Antibody design against a PEGA domain protein

The target was a PEGA domain protein from Thermaceae.

Target sequence: MLLGGLGLWWRGRAPDPARPTLYPVEFRLEPPGPRASVAVLEAPEGSQMPVGVELAEVPGVVVFDRPGVYRIRVRVPGRVPVESLIEVPSPGGVSIHLR

Starting antibody Fv, numbered sequentially along each chain: VH: EVQLVQSGAEVKKPGESLKISCQAFGYDSDFFQVEWIRQMPGQGLEWIGLIADLFKVINYNENFKGQATLSADKSSSTAYLQWSSLKASDTAMYFCARRGPSPEEQNAFAYWGQGTMVTVSS VL: DVVMTQTPLSLPVTPGEPASISCTSGQSLLLSNGDSYLHWYLQKPGQSPKLLIYKVSNRLSGVPDRFSGSGSGTDFTLKISRVEAEDVGVYFCSQREESEITFGQGTKLEIK

This is the structural model for those sequences.
Amino acid sequence: MLLGGLGLWWRGRAPDPARPTLYPVEFRLEPPGPRASVAVLEAPEGSQMPVGVELAEVPGVVVFDRPGVYRIRVRVPGRVPVESLIEVPSPGGVSIHLR
Amino acid sequence: EVQLVQSGAEVKKPGESLKISCQAFGYDSDFFQVEWIRQMPGQGLEWIGLIADLFKVINYNENFKGQATLSADKSSSTAYLQWSSLKASDTAMYFCARRGPSPEEQNAFAYWGQGTMVTVSS
Amino acid sequence: DVVMTQTPLSLPVTPGEPASISCTSGQSLLLSNGDSYLHWYLQKPGQSPKLLIYKVSNRLSGVPDRFSGSGSGTDFTLKISRVEAEDVGVYFCSQREESEITFGQGTKLEIK
């Protein structure tokens, strides 16, 4: 039964592991004033962040699930989006230069 | 491996509400995320929305805002789609789906539930 | 929303012959890194859709090499070099640009 854990293995791939370490990153816009959305376009291996999806409004904090390099897109409505590479963790935050 | 199991078929009358479920197996429940897609009989696919609970993200197709509500229960690894005030035109197969784990499969749907048929008729 | 237009909507094919399905977007899907989030699904009769090709040209593991995807910008093509009976079903392209996903109308591939 326990050694026949194929049943448990297939049914019991446990859905409730320890919570992952999360990495908050503060996003600032230059020049300040506008509000924008942030999406992840590429993520490090092992990340489960939704890709191509607006995750958060910035300026503000965006939460990441893995350390590494992300390609992100910042969009102010009605403007051409800005793409940037950021490294996580980034305890001092990141500044996105708008176009 | 990820497996998505949906609740059973439903027969509803116009004006009733719907709540269907999608239970996920074989993944980390802290990264619970699914998307919902419907298919009217003999027709194409319509995206309804996404819920990615860990990241506090819920996005809706603009056409379904005010009708569709997405929610999740992390403790049971279950997502819910609620639909208010059903119309006959809401008759469809409702699927839950999820991206694959690989960075290369990014926002493509590698995993699909079996579908829940919802019939709305008098 | 980005409109995705598939042609043809109905595709009767003689077994062993090639098939080609076109997907055209109302705006460019080209990202700055050269990728496009343009995917192809096959829905066999009575089944859920299954991912076939992701990011234009990448076959999912287990997909036969008779399937190939190509295209750039607004025009994309799925080709089957020699159609087999098991290829019957409805093919959908999809895209994601601004969080929302849109699908082509579907192409029903049938054996003549």

Every structure and binding outcome described here was computed, and none was measured.

The first candidate changed heavy Tyr27 to Trp, Ser29 to His, Phe55 to Lys and Arg99 to Tyr. Tyr27 and Ser29 had no steady target contact, but Phe55 in CDR-H2 lay against the target's Gln48, Met49, Pro50 and Asp65, and Arg99 in CDR-H3 hydrogen-bonded to the Met49 backbone. This was a far poorer predicted binder, with no reliable placement on the target, so the starting design remained the parent. Losing the Phe55 ring was a plausible cause, though the replacements could not be separated.

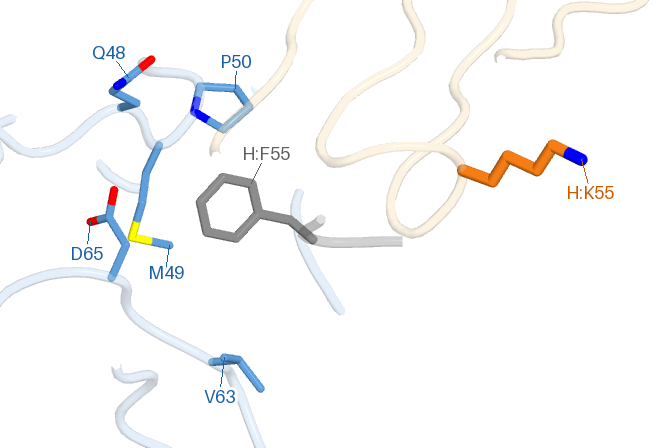
Heavy Phe55 to Lys, laid onto the parent's pose by target Gln48, Met49, Pro50 and Asp65, with the old side chain gray, the new one orange and target residues blue. Only one of the repeated predictions is pictured each time, with dashes for its possible hydrogen bonds; the description keeps to bonds found in a majority of the models.

The next replacement was heavy Gln106 to Glu, at a CDR-H3 position that rested on target Val51. It underperformed in silico, gave no convincing pose and was dropped. Glutamate keeps the shape of glutamine but trades a hydrogen-bond donor for a negative charge, probably unwelcome near target Glu42.

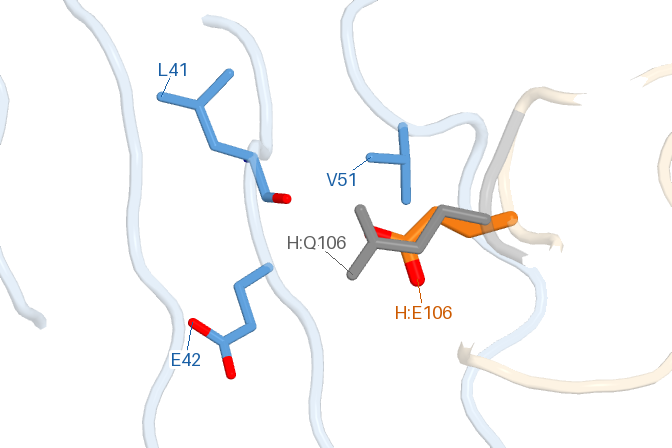
Heavy Gln106 to Glu, with target Leu41, Glu42 and Val51.

In CDR-L1, light Tyr37 to Ile replaced a ring that touched target Val51 and hydrogen-bonded to the Leu41 backbone. The candidate was predicted to bind better and became the parent. Ile37 only grazed Leu41, while light Ser32 gained a backbone hydrogen bond to target Glu83. Perhaps a smaller side chain let the loop settle more comfortably, since its own contacts did not explain the gain.

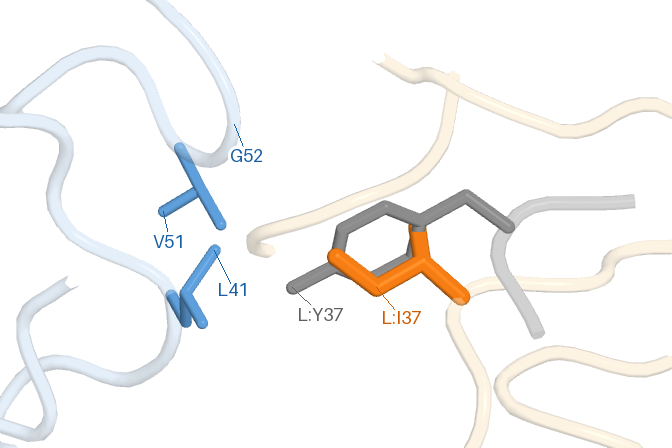
Light Tyr37 to Ile, with target Leu41, Val51 and Gly52.

Heavy Leu50 to Tyr enlarged a CDR-H2 side chain that sat on target Val53. The result was a poorer predicted binder, and leucine stayed. The tyrosine reached target Pro50 as well as Val53, but heavy Phe55 lost touch with target Gln48, suggesting that the extra bulk disturbed neighboring packing.

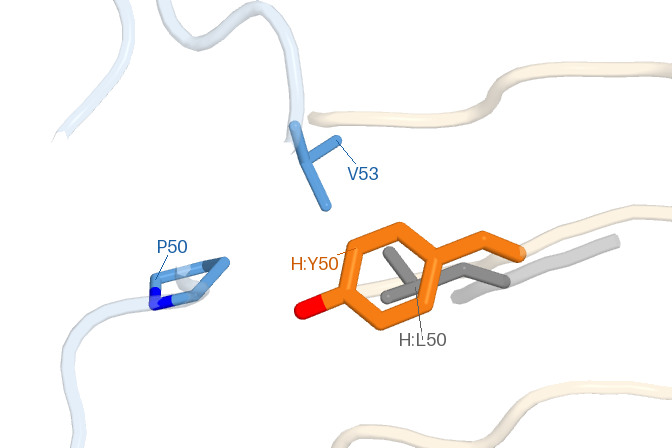
Heavy Leu50 to Tyr, with target Pro50 and Val53.

Light Glu98 to Asp shortened a CDR-L3 residue that lay against target Arg75 and formed a salt bridge with it. Predicted binding was about the same, and the parent was kept. Aspartate preserved the salt bridge, though it lost the packing and sat near the like charge of target Glu54. Either acid apparently served here.

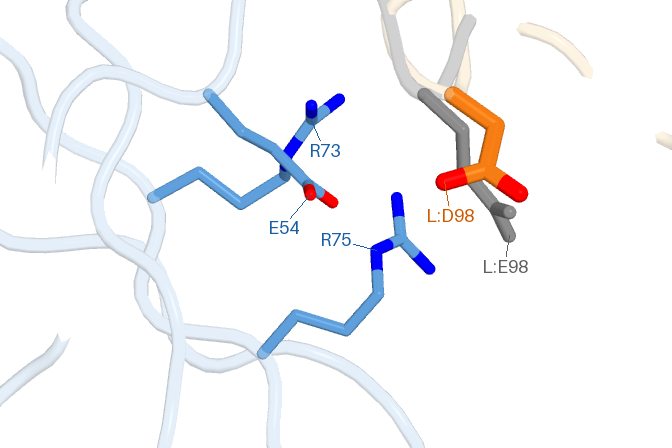
Light Glu98 to Asp, with target Glu54, Arg73 and Arg75.

Another candidate combined heavy Leu50 to Tyr, Arg99 to Ala and Asn107 to Lys with light Arg96 to His. On the target, Leu50 touched Val53, Arg99 touched Gln48 and bonded to the Ser47 and Met49 backbone, Asn107 met Val51, and Arg96 covered Gly52 and Val53. It was predicted to bind far worse, lacked a dependable pose and was discarded. Disturbing so much of the grip on one target loop was probably too much, and Tyr50 had already been unfavorable alone.

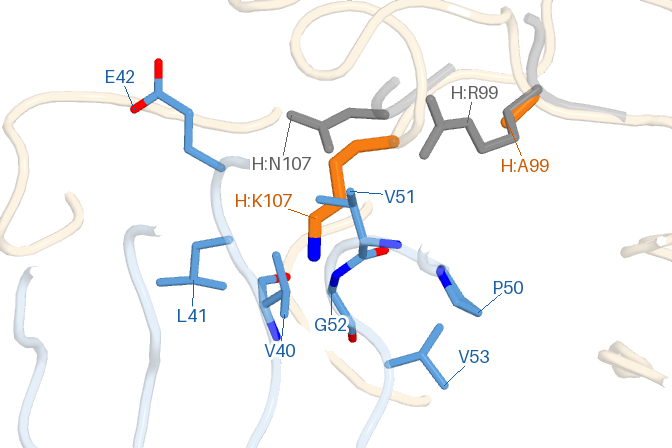
Heavy Asn107 to Lys and Arg99 to Ala, laid onto the parent's pose near target Leu41, Glu42 and Pro50 through Val53.

Heavy Pro103 to Arg altered a CDR-H3 residue that leaned on target Glu45. This candidate outperformed the parent in silico and took its place. The arginine lay along target Glu42 and Glu45, forming a salt bridge with the former and a hydrogen bond from its own backbone to the latter. Light Asp35 also no longer sat close to Glu42. A positive charge likely suited this acidic patch.

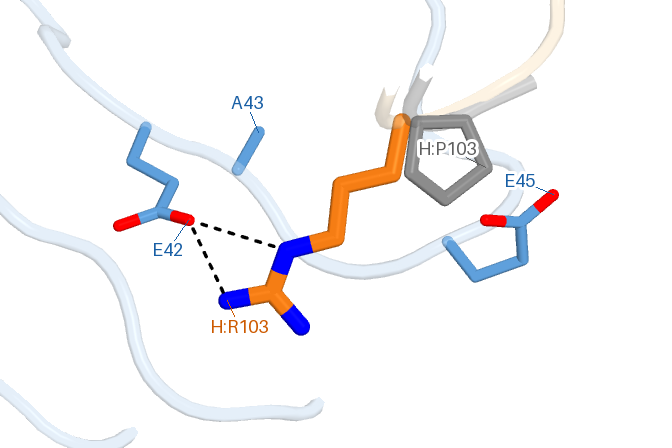
Heavy Pro103 to Arg, with target Glu42, Ala43 and Glu45.

Heavy Ser29 to Lys, Asp30 to Glu and Arg99 to Phe came together. Ser29 had no steady contact, Asp30 touched target Pro20, and Arg99 still held the target's Ser47 to Met49 stretch. The combination was a better predicted binder and was carried forward. Lys29 remained free, Glu30 reached target Ala18 as well as Pro20, and Phe99 settled on target Pro50, while heavy Pro101 gained a main-chain hydrogen bond with target Gly46. Aromatic rings pack well on proline, which may have helped, but no replacement was isolated.

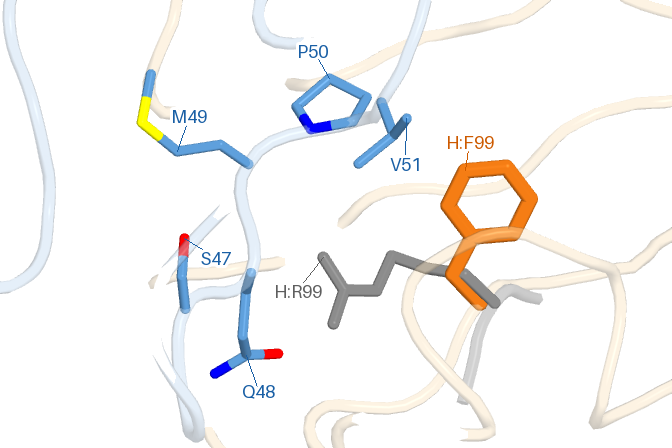
Heavy Arg99 to Phe, with target Ser47 through Val51.

Heavy Gln106 to Arg changed a residue that by now hydrogen-bonded to the backbone of target Pro44 and Ser47. The model predicted worse binding, so glutamine was retained. Arg106 bonded to the target's Ala43 backbone instead, and the hydrogen bonds from heavy Pro101 to target Gly46 and heavy Arg98 to target Gln48 disappeared. With both Glu and Arg unfavorable, the site seemed to prefer a neutral amide.

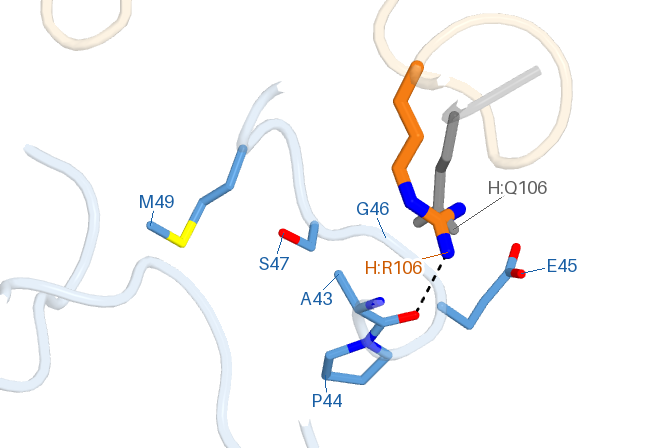
Heavy Gln106 to Arg, with target Ala43 through Ser47 and Met49.

Heavy Gln106 to Arg was then joined by heavy Asn107 to Ser and light Ser99 to Ala. Gln106 held the same backbone bonds, Asn107 brushed target Leu41 and Val51, and Ser99 hydrogen-bonded to the backbone of target Gly52 and Glu54. This candidate underperformed in silico and was set aside. Arg106 kept the Ser47 bond and joined Ser107 against Val51, while Ala99 merely touched Glu54. Heavy Pro101 again lost target Gly46, so the arginine may have contributed, as may the missing hydrogen bonds at light position 99.

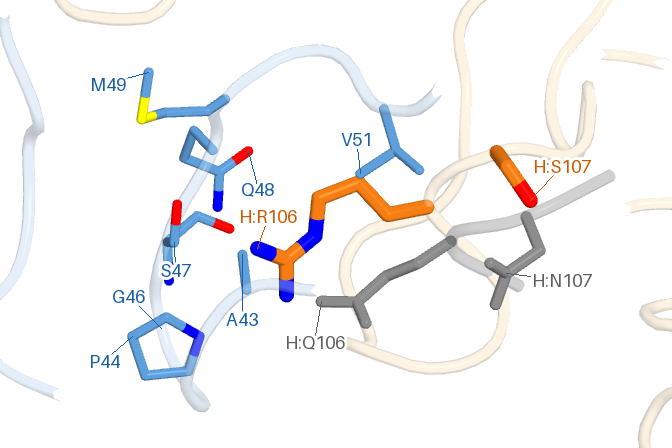
Heavy Gln106 to Arg and Asn107 to Ser, with target Ala43, Pro44, Ser47 and Val51.

Heavy Val57 to Asn made a polar residue of a CDR-H2 side chain that rested on target Leu55. It came out a poorer predicted binder, leaving the parent unchanged. Asn57 hydrogen-bonded to the backbone of target Glu54 and Leu55, but those bonds presumably did not repay the lost hydrophobic contact and the cost of stripping water from an amide.

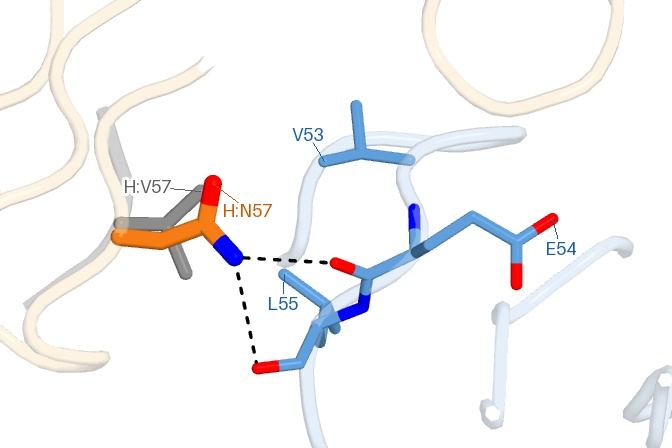
Heavy Val57 to Asn, with target Val53, Glu54 and Leu55.

The following candidate carried heavy Glu30 to Pro and Phe31 to Trp, with light Arg96 to Ala and Ser99 to Asp. On the target, Glu30 touched Ala18 and Pro20, Phe31 met Pro20, Gln48 and Asp65, and the two light residues held the Val51 to Glu54 stretch, partly through its backbone. Predicted binding was far worse, no trustworthy pose emerged, and nothing was kept. Crowding in CDR-H1, loss of the arginine or a new acid near target Glu54 could each have been responsible.

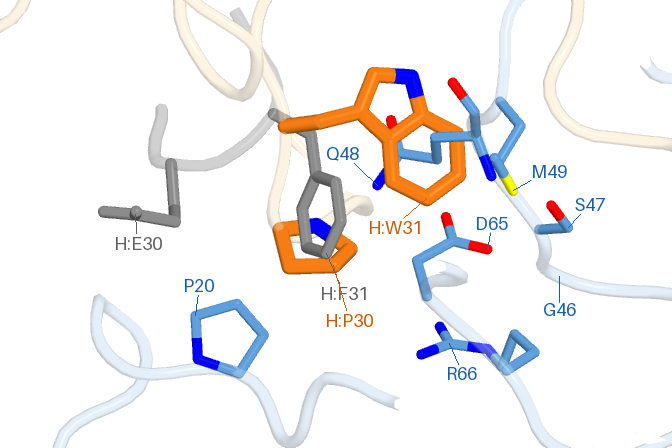
Heavy Phe31 to Trp and Glu30 to Pro, laid onto the parent's pose near target Pro20, Gln48 and Asp65.

Light Glu100 to Pro involved a CDR-L3 residue with no steady target contact. The candidate outperformed the parent in silico and replaced it. The proline made no steady contact either, but heavy Trp47 now met target Val53, heavy Leu50 shifted to target Pro50, and heavy Leu54 touched target Pro20, while a few other contacts lapsed. The benefit was probably indirect, from stiffening the loop or removing a negative charge.

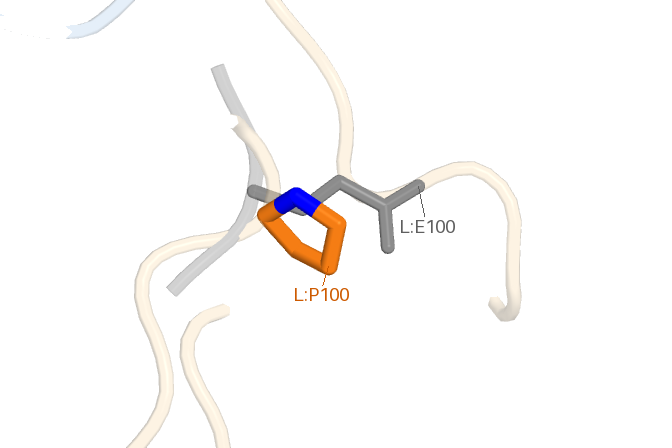
Light Glu100 to Pro, with no target residue close enough to be drawn.

Heavy Phe55 to Tyr and Asn107 to Pro were tried with light Ser32 to Arg. Phe55 covered target Gln48, Met49, Pro50 and Asp65, Asn107 touched target Val51, and Ser32 hydrogen-bonded to target Arg71 and Glu83. The set was predicted to bind worse and was not adopted. Tyr55 held only Met49 and Pro50, Pro107 hardly reached Val51, and Arg32 lost the serine's side-chain hydrogen bonds. The salt bridge from heavy Arg103 to target Glu42 also went, so the cost may have been shared.

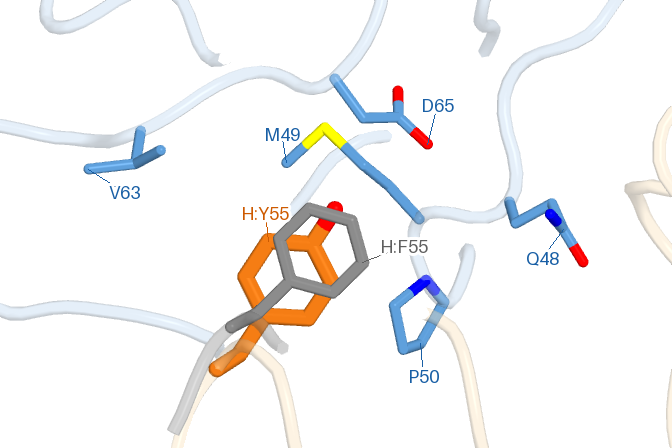
Heavy Phe55 to Tyr, with target Gln48, Met49, Pro50 and Asp65.

Heavy Phe55 to Glu changed that same ring alone, at its seat on target Gln48 through Pro50 and Asp65. A poorer predicted binder resulted, and phenylalanine stayed. Glu55 made no steady contact, and neighboring heavy Leu54 came away from target Pro20 and Leu22. An acid was likely a poor match for a surface that offered nonpolar packing beside an aspartate.

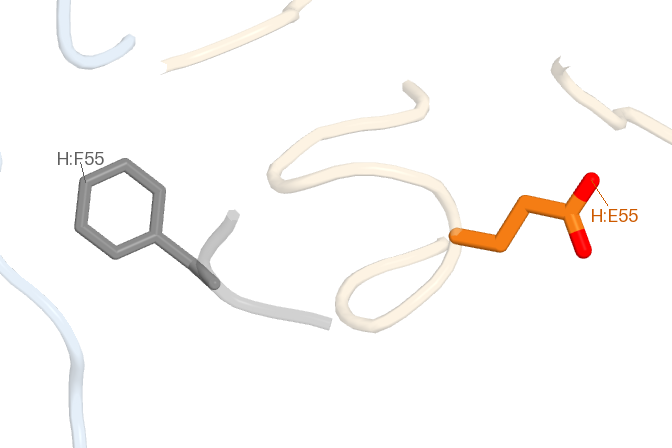
Heavy Phe55 to Glu, with the parent laid onto the new pose and no target residue close enough to be drawn.

Heavy Gln33 to Asn and Ser102 to Arg were combined with light Ile37 to Asn and Glu97 to Leu. On the target, Gln33 bonded to the Gln48 backbone, Ser102 skimmed Glu45, Ile37 touched Leu41, and the backbone of Glu97 bonded to Arg73. This was a better predicted binder and became the parent. Asn33 and Arg102 made only glancing contacts, but Asn37 hydrogen-bonded to the Leu41 backbone, and Leu97 packed against Leu41 while keeping the Arg73 bond. Heavy Arg103 moved its salt bridge from target Glu42 to Glu45. A closer fit around Leu41 was a plausible reason, though no single replacement could be credited.

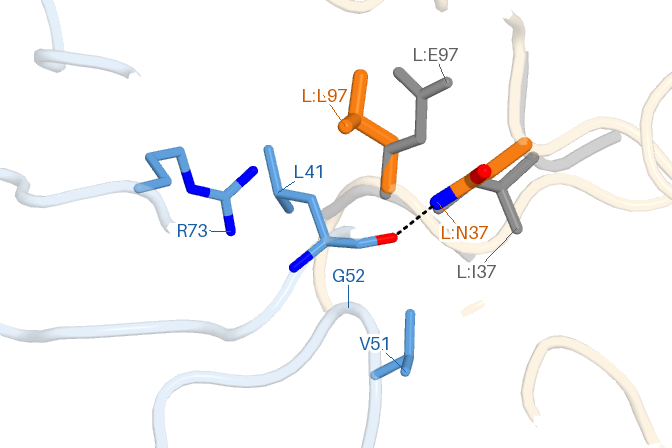
Light Glu97 to Leu and Ile37 to Asn, with target Leu41, Val51, Gly52 and Arg73.

That candidate was the best of the run, a far better predicted binder than the starting design, with a confidently modelled interface. It carried heavy Lys29, Glu30, Asn33, Phe99, Arg102 and Arg103, and light Asn37, Leu97 and Pro100.

Final sequence: VH: EVQLVQSGAEVKKPGESLKISCQAFGYDKEFFNVEWIRQMPGQGLEWIGLIADLFKVINYNENFKGQATLSADKSSSTAYLQWSSLKASDTAMYFCARFGPRREEQNAFAYWGQGTMVTVSS VL: DVVMTQTPLSLPVTPGEPASISCTSGQSLLLSNGDSNLHWYLQKPGQSPKLLIYKVSNRLSGVPDRFSGSGSGTDFTLKISRVEAEDVGVYFCSQRLESPITFGQGTKLEIK

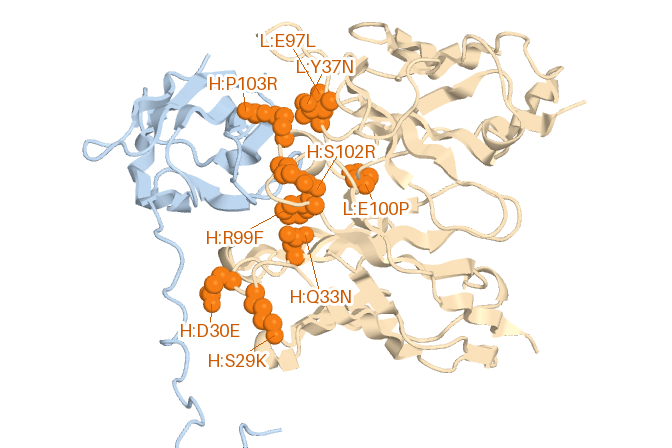
The whole final complex, with the target pale blue, the binder pale orange and side chains that differ from the start as orange spheres.

The predictions favored nonpolar cover for the target's Gln48 to Leu55 stretch and nearby Pro20, supplied by phenylalanines at heavy 31, 55 and 99 and aliphatic residues at heavy 50, 54 and 57. At the acidic patch of target Glu42 and Glu45 they favored arginine at heavy 103, with neutral glutamine at heavy 106 to bond to the adjoining backbone. In the light chain, the preferred arrangement had a residue smaller than tyrosine at 37 and leucine at 97 around target Leu41, serine at 32 for target Arg71 and Glu83, and an acid at 98 for target Arg75. Light Arg96 and Ser99 held the backbone of target Val51 and Gly52, with proline at light 100 just outside the interface.

The predictions argued against an acid at heavy 55, either charge at heavy 106, a bulky ring at heavy 50 and a polar amide at heavy 57. New hydrogen bonds or extra contacts were not enough when they came at the expense of existing packing.